# Reading a nanobody interface, swap by swap

Let's begin with the surface our binder covers: the N-terminal helix and neighbouring loops of a rhodanese-related sulfurtransferase from [Clostridium] aminophilum.

The target: MNKEIFDQYLKLIKSGNPALLLDVRSSEEYGEYHLNGSVNIPLNQLKMKMPRDYPDMRLPIFVYCQSGYRAKEGAAILKEQGYWNVNSLGGLA

The starting binder, a nanobody: QVQLVESGGGLVQVGGSLRLSCVVSGSVSDILEMGWYRQAPGKRREMVADIYFNDTPYYAGSVKGRFTISRDNAKKTSYLQMNNVKPEDTGVYYCRLIGGGQYWGQGTQVTVSS

Modelled complex:
């Protein structure tokens, strides 16, 4: 986990600014445990659900997964969809 | 490997105070969160308080303003200060750690008596 980037997320939340902590792991992985405050949208559902559920492209998004690989893929997908501020945090492991 | 050991539980009167401690032993890398959960008999384990690696705390609504979570990074220790306790605070309190995985302690009993 990149702690410098995660601290940016925590600063936004602490100051009352909108930000999304996004867990792109499977629903089963999320159900076992996850970071408090995170929202689960599995990697293969990002293209469909993100524009629907988070239509504001200015929303800062902080993406994590288990090992970091899916988080990098998820961040790339979201940047291609037009989200301005997408940050890959790496993994929980 | 990694072990979490809770202490400080016991009997406390309604309106009283108690301080729980959780010490992390073993090799753990990259601690992201530490927290406290509780479980009353016949109920699900529920989050009470969490603290992120940068000391940002997060509380369940039922304990806001009464409980304070903190940690001492040098001692690898998390603390839960429980003030103005109520009968509904009775239960087993478990320490939780996220850092290269999820880890739980064995629990410490808190009993609030009238």
């Amino acid at each position: 986990m990149n702690k410098e980037i995660f601290d940016q997320y925590l600063k936004l939340i602490k100051s009352g600014n909108p930000a999304l902590l996004l867990d792109v792991r499977s629903s089963e992985e999320y159900g076992e445990y996850h970071l408090n405050g995170s929202v689960n949208i599995p990697l293969n559902q990002l293209k469909m659900k993100m524009p629907r559920d988070y239509p504001d492209m200015r929303l800062p998004i902080f993406v994590y997964c288990q090992s970091g690989y899916r988080a990098k893929e998820g961040a790339a997908i979201l940047k291609e969809q037009g989200y301005w501020n997408v940050n890959s945090l790496g993994g929980l492991a | 490997q990694v072990q979490l050991v809770e202490s400080g539980g016991g009997l406390v009167q309604v309106g009283g105070s108690l301080r729980l401690s959780c010490v992390v032993s073993g090799s753990v890398s990259d601690i992201l969160e530490m927290g406290w959960y509780r479980q009353a008999p016949g109920k699900r384990r529920e989050m009470v308080a969490d603290i992120y690696f940068n000391d940002t705390p997060y509380y369940a609504g039922s304990v806001k303003g009464r409980f304070t979570i903190s940690r001492d990074n040098a001692k690898k220790t998390s603390y839960l200060q429980m003030n103005n306790v109520k009968p509904e605070d009775t239960g087993v309190y478990y320490c939780r750690l996220i850092g290269g995985g999820q880890y739980w302690g064995q629990g410490t009993q808190v009993t609030v008596s009238s």

Every structure and every change in binding here is computed, not measured. Numbering is sequential along each chain, with no antibody scheme. Each trial makes two swaps in the parent sequence, meaning the binder's best version so far, and they carry forward only if they improve on it.

## Trial 1: Y to M at position 52, I to F at position 98

On this prediction, these swaps would make binding much weaker. In the parent sequence, Y52 in CDR2 rests on the target's F6 and L10 and hydrogen-bonds to its N36 backbone, while I98 in CDR3 meets the target's Y33. The variant cannot be placed reliably. Methionine lacks both ring and hydroxyl, which may matter.

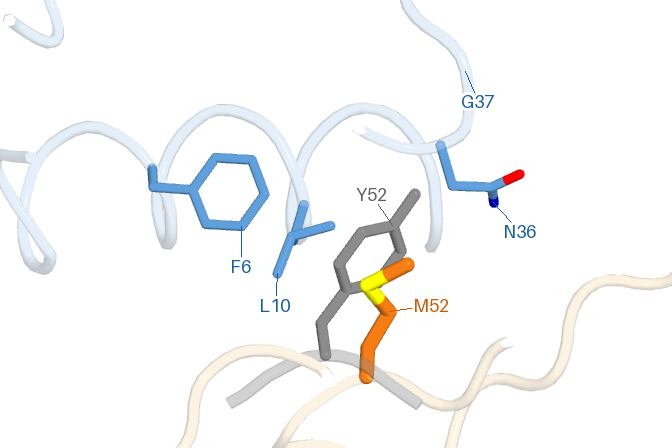
Y to M at position 52 near target F6, L10 and N36, with the old side chain gray, the new one orange and target residues blue. Dashes in these pictures mark polar contacts in a single prediction; the text counts only contacts that most of the models share.

## Trial 2: L to W at position 32, F to K at position 53

After these swaps, the binder is predicted to hold on far more loosely. L32 in CDR1 ordinarily touches the target's M1, K3 and L35, and F53 in CDR2 covers its K3, F6 and D7. No dependable arrangement emerges. Lysine might suit D7, but it could also repel K3.

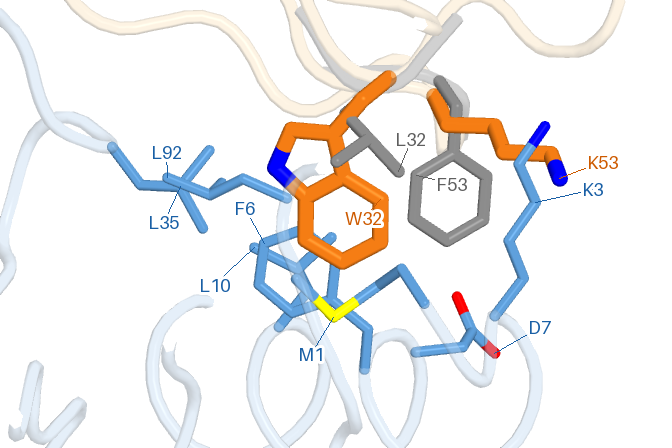
L to W at position 32 and F to K at position 53, laid onto the earlier pose, near target M1, K3, F6 and D7.

## Trial 3: T to I at position 56, Y to F at position 58

In the model, this pair renders the binder much stickier, and it becomes the parent sequence. Both positions are in CDR2. T56 only grazes the target's L10, whereas isoleucine packs against L10, K11 and K14. The ring at 58 leaves the target's N36 for L10, I13 and K14.

Remember that lysine has a long hydrocarbon stem, so this stretch of helix plausibly welcomes greasy side chains. Elsewhere, the binder's framework Y37 gains a hydrogen bond to N36, while its E33 loses one to that residue's backbone and its L32 leaves the target's L35.

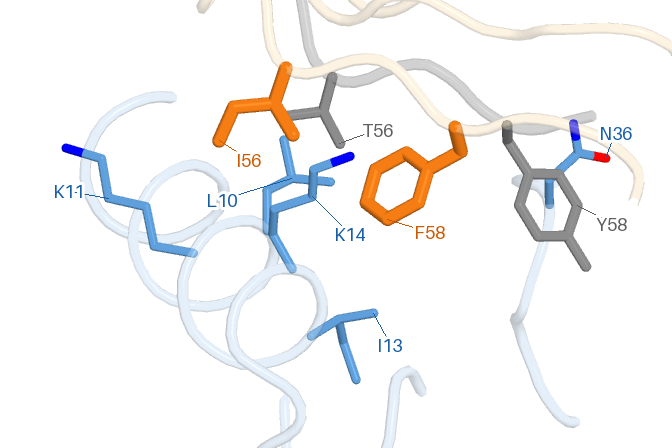
T to I at position 56 and Y to F at position 58, with target L10, K11, I13, K14 and N36.

## Trial 4: F to D at position 53, R to Y at position 96

Under this variant, interaction is expected to be strongly disfavoured. The parent's F53 spans the target's K3, F6, D7 and now L10, and R96 in CDR3 hydrogen-bonds to the target's H34 backbone. The new complex is too uncertain to read. Aspartate would trade a broad nonpolar face for a negative charge near D7.

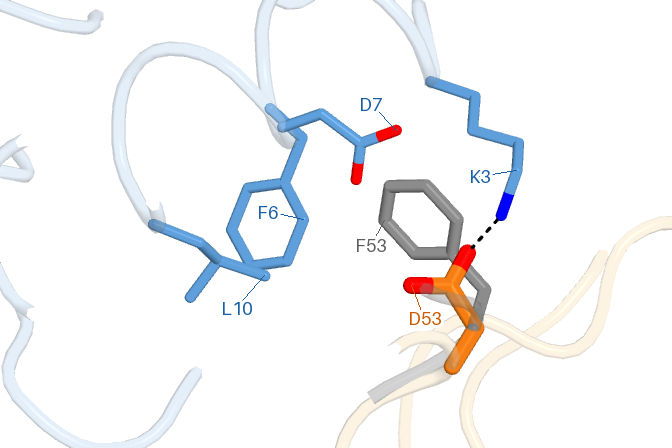
F to D at position 53, with target K3, F6, D7 and L10.

## Trial 5: P to V at position 57, I to Y at position 98

The prediction here is weaker binding. Position 57 in CDR2 keeps its backbone hydrogen bond to the target's K14. Like isoleucine, Y98 touches the target's Y33, and it adds packing and a hydrogen bond at L92. But the binder's R96 loses its bond to H34, and F53 slips off L10, perhaps outweighing those gains.

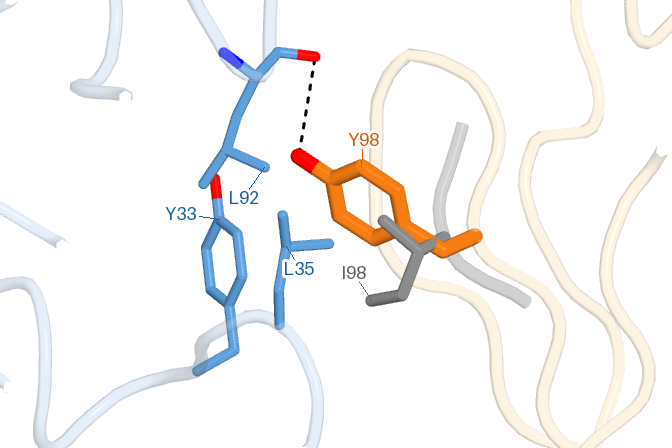
I to Y at position 98, with target Y33, L35 and L92.

## Trial 6: F to Y at position 53, G to S at position 100

With these swaps, the modelled grip is much looser. Tyrosine hydrogen-bonds to the target's D7 and stays against L10, but gives up K3 and F6. Serine in CDR3, like glycine, just brushes the target's L92. The binder also loses hydrogen bonds from I31 to K3 and from E33 and Y37 to N36. Satisfying the new hydroxyl may shift the whole fit.

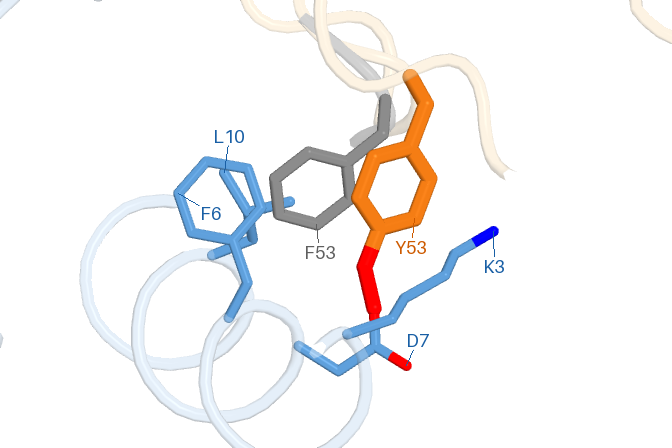
F to Y at position 53, with the old binder laid onto the new pose, near target K3, F6, D7 and L10.

## Trial 7: F to D at position 53, Q to F at position 102

This pair renders the binder far less sticky in the calculation. The parent's Q102, in CDR3, lies against the target's Y33, but we get no trustworthy view of its replacement. Aspartate at 53 has now fared poorly with two different partners, which points toward the loss of the ring over F6.

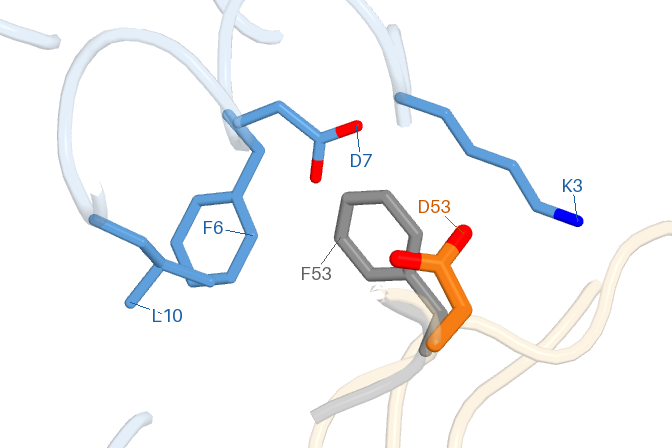
F to D at position 53, near target K3, F6, D7 and L10.

## Trial 8: D to S at position 30, P to T at position 57

Under this variant, interaction is predicted to be favoured, and we carry both swaps forward. In CDR1, the salt bridge from D30 to the target's K3 becomes a hydrogen bond from serine. Threonine retains the backbone bond to the target's K14, and the binder's F53 leaves L10. These contacts don't explain the gain, though they suggest that salt bridge is dispensable.

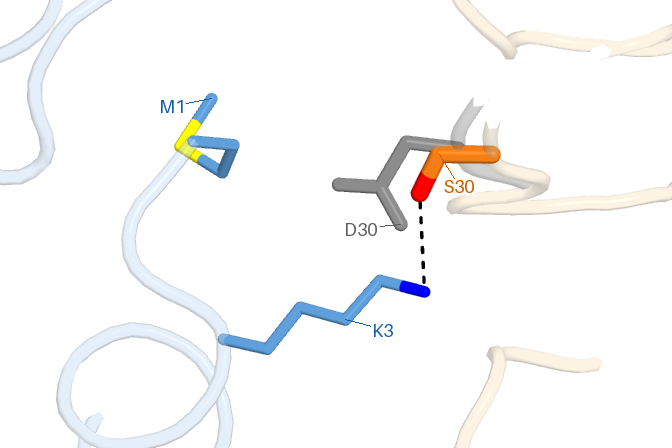
D to S at position 30, with target M1 and K3.

## Trial 9: E to Y at position 33, T to D at position 57

On this prediction, the swaps would make binding stronger, so the variant becomes our parent sequence. The binder's new Y33, in CDR1, hydrogen-bonds to the target's N36 as glutamate does, and also packs against it. D57 keeps the backbone bond to the target's K14 and adds a salt bridge. Each builds on an existing contact, so either could help, even as the binder's I98 leaves the target's Y33.

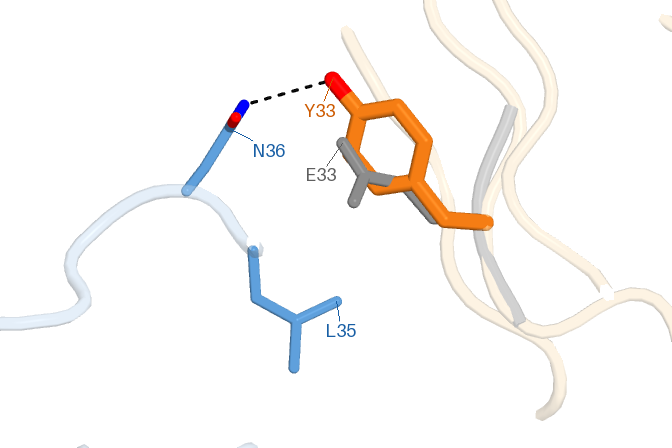
E to Y at position 33, with target L35 and N36.

## Trial 10: D to E at position 50, F to L at position 53

After these swaps, we expect a far looser hold. Glutamate in CDR2 preserves aspartate's hydrogen bond to the target's N36. Leucine reaches K3 and F6 but misses D7. The binder also loses S30's bond to K3, Y33's packing against N36 and I56's against K14. Even conservative swaps can apparently unsettle their neighbours.

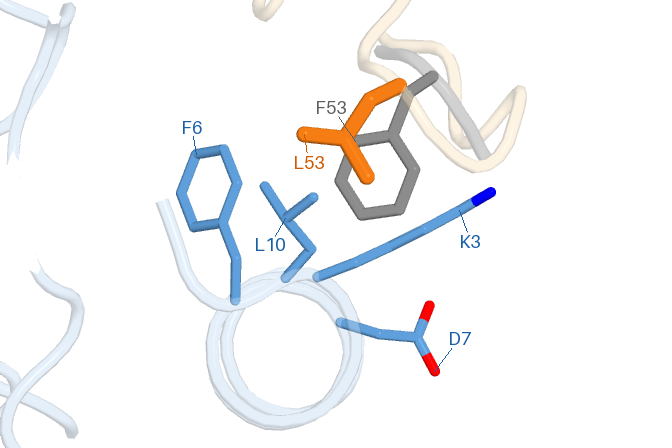
F to L at position 53, with target K3, F6, D7 and L10.

## Trial 11: Y to W at position 52, I to R at position 56

The model makes this binder much less sticky. In the parent sequence, Y52 covers the target's F6 and L10, and I56 sits against L10, K11 and K14. The variant has no convincing placement. Tryptophan may be too bulky, and arginine would bring positive charge toward two lysines.

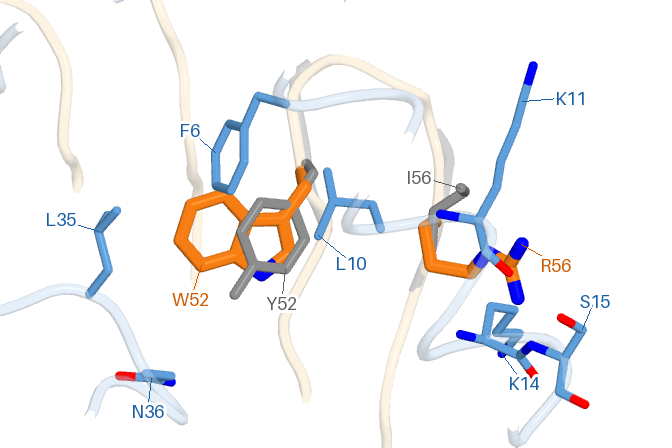
Y to W at position 52 and I to R at position 56, laid onto the earlier pose, near target F6, L10, K11 and K14.

## Trial 12: F to L at position 58, R to H at position 96

Here the computed interaction is heavily disfavoured. Leucine keeps the target's I13 but loses K14. R96 hydrogen-bonds to both the target's H34 backbone and N36, whereas histidine makes no lasting contact. The binder's Y33 lets go of N36 too. Both replacements may simply lack reach.

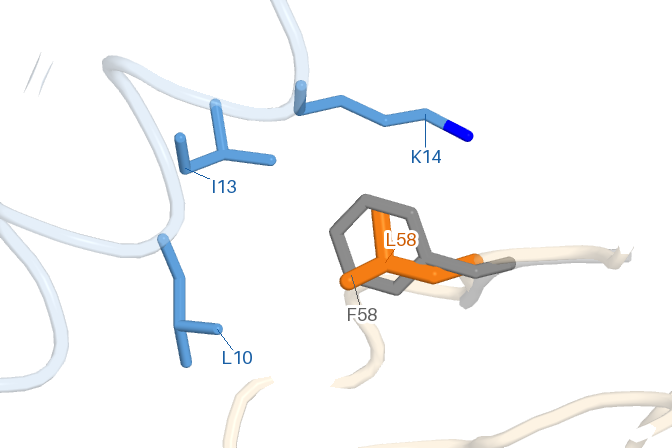
F to L at position 58, with target L10, I13 and K14.

## Trial 13: Y to Q at position 33, I to L at position 98

These swaps are predicted to weaken binding. Glutamine hardly reaches the target's N36, where tyrosine both packs and hydrogen-bonds. Position 98 moves from the target's L35 to its Y33, and the binder's R96 loses its bond to N36. Thinner support around that asparagine is a likely cost.

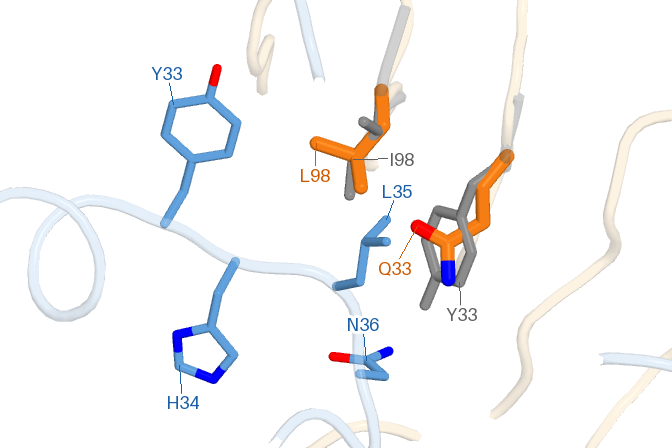
Y to Q at position 33 and I to L at position 98, with target Y33, H34, L35 and N36.

## Trial 14: L to V at position 32, Y to F at position 52

The binder is expected to hold on more loosely than the parent sequence does. Leucine packs against the target's M1, while the shorter valine only skims M1 and K3. Phenylalanine keeps tyrosine's contacts with F6 and L10. The visible loss is at 32, although the missing hydroxyl could also count.

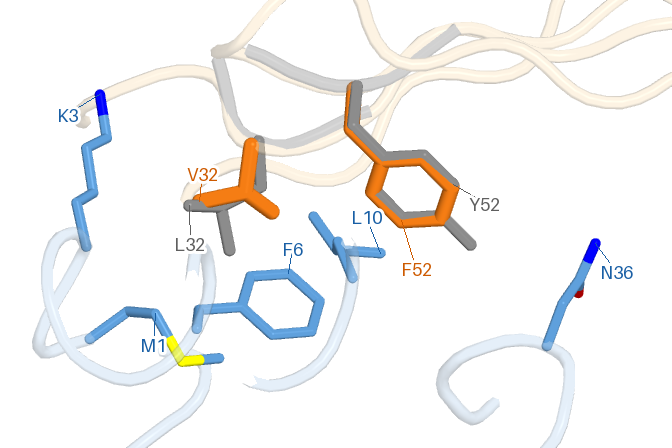
L to V at position 32 and Y to F at position 52, with target M1, K3, F6 and L10.

## Trial 15: D to Y at position 50, G to V at position 100

In the calculation, this pair leaves the binder far less sticky. Tyrosine leans on the target's N36 without aspartate's hydrogen bond, and valine, like glycine, scarcely meets L92 and A93. The binder's Y33 gains a bond to the N36 backbone, but R96 loses its bond to H34. A large ring may crowd this polar cluster.

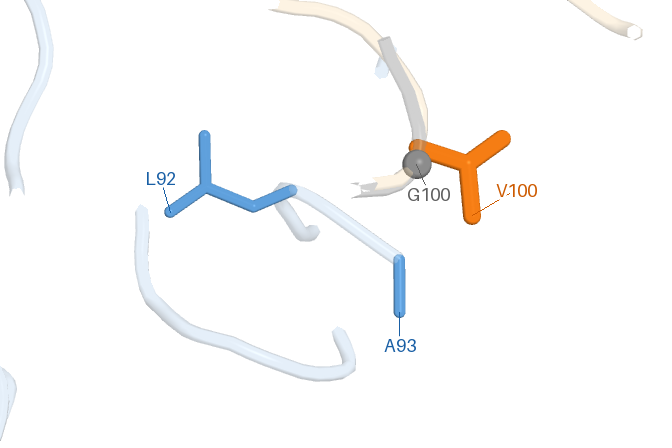
G to V at position 100, with target L92 and A93.

## Trial 16: S to Y at position 30, F to L at position 53

Under this variant, the predicted interaction is strongly disfavoured. Tyrosine gives up serine's hydrogen bond to the target's K3 for glancing contact with M1 and residues 91 to 93. Leucine retains only K3, losing F6 and D7. A new backbone bond from the binder's G100 to the target's L92 seems too little compensation.

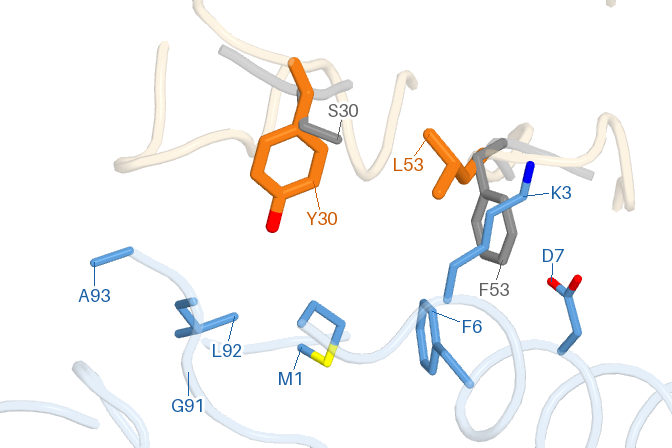
S to Y at position 30 and F to L at position 53, with target M1, K3, F6, D7 and L92.

## Trial 17: Y to T at position 33, G to P at position 101

On this prediction, binding would be much weaker. The parent's Y33 engages the target's N36, while G101 in CDR3 is only lightly in touch with the target's Y33. The variant's position stays unresolved. Threonine may fall short of N36, and proline could distort the loop.

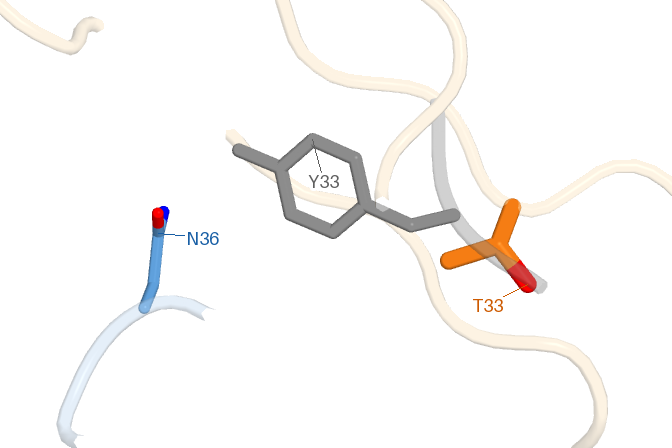
Y to T at position 33, laid onto the earlier pose, with target N36.

## Trial 18: L to W at position 32, G to F at position 101

After these swaps, the modelled hold is far looser. Tryptophan extends leucine's contact with the target's M1 to N2, K3 and F6, while phenylalanine remains marginal at the target's Y33. The binder's G100 gains a hydrogen bond there, and S30 loses its bond to K3. The contacts alone don't account for so large a drop.

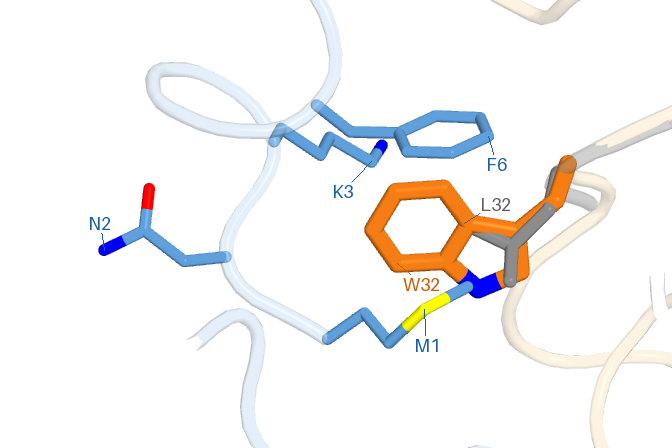
L to W at position 32, with target M1, N2, K3 and F6.

## What this target wants

The best design comes from trial 9 and is predicted to bind far better than the start, through a confidently modelled interface. It carries S30, Y33, I56, D57 and F58.

Its sequence: QVQLVESGGGLVQVGGSLRLSCVVSGSVSSILYMGWYRQAPGKRREMVADIYFNDIDFYAGSVKGRFTISRDNAKKTSYLQMNNVKPEDTGVYYCRLIGGGQYWGQGTQVTVSS

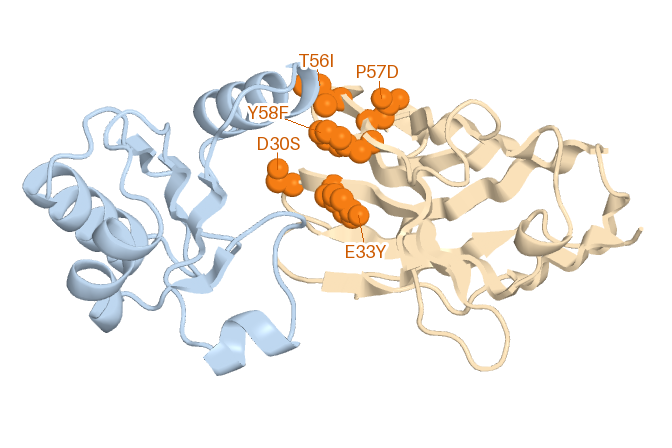
The whole final complex, target pale blue and binder pale orange, with side chains that differ from the start as orange spheres.

Because swaps always come in pairs, our preferences for single positions are inferences. Along the target's helix, the predictions favor a largely nonpolar CDR2: tyrosine at 52 over F6 and L10, phenylalanine at 53 over K3, F6 and D7, and isoleucine at 56 and phenylalanine at 58 covering L10 through K14. Polar residues complete that face, with the binder's S30 meeting K3, N54 meeting D7 and D57 pairing with K14.

Around the target's N36, they favor hydrogen bonds from the binder's Y33, Y37, D50 and R96, with the arginine also reaching the H34 backbone. Medium-sized hydrophobic residues suit the flanks: leucine at 32 against M1, and isoleucine at 98 against L35.

They argue against replacing F53, shortening the side chains at 33 or 96, enlarging those at 32 or 50, placing positive charge beside the target's lysines, or building out the glycines at 100 and 101.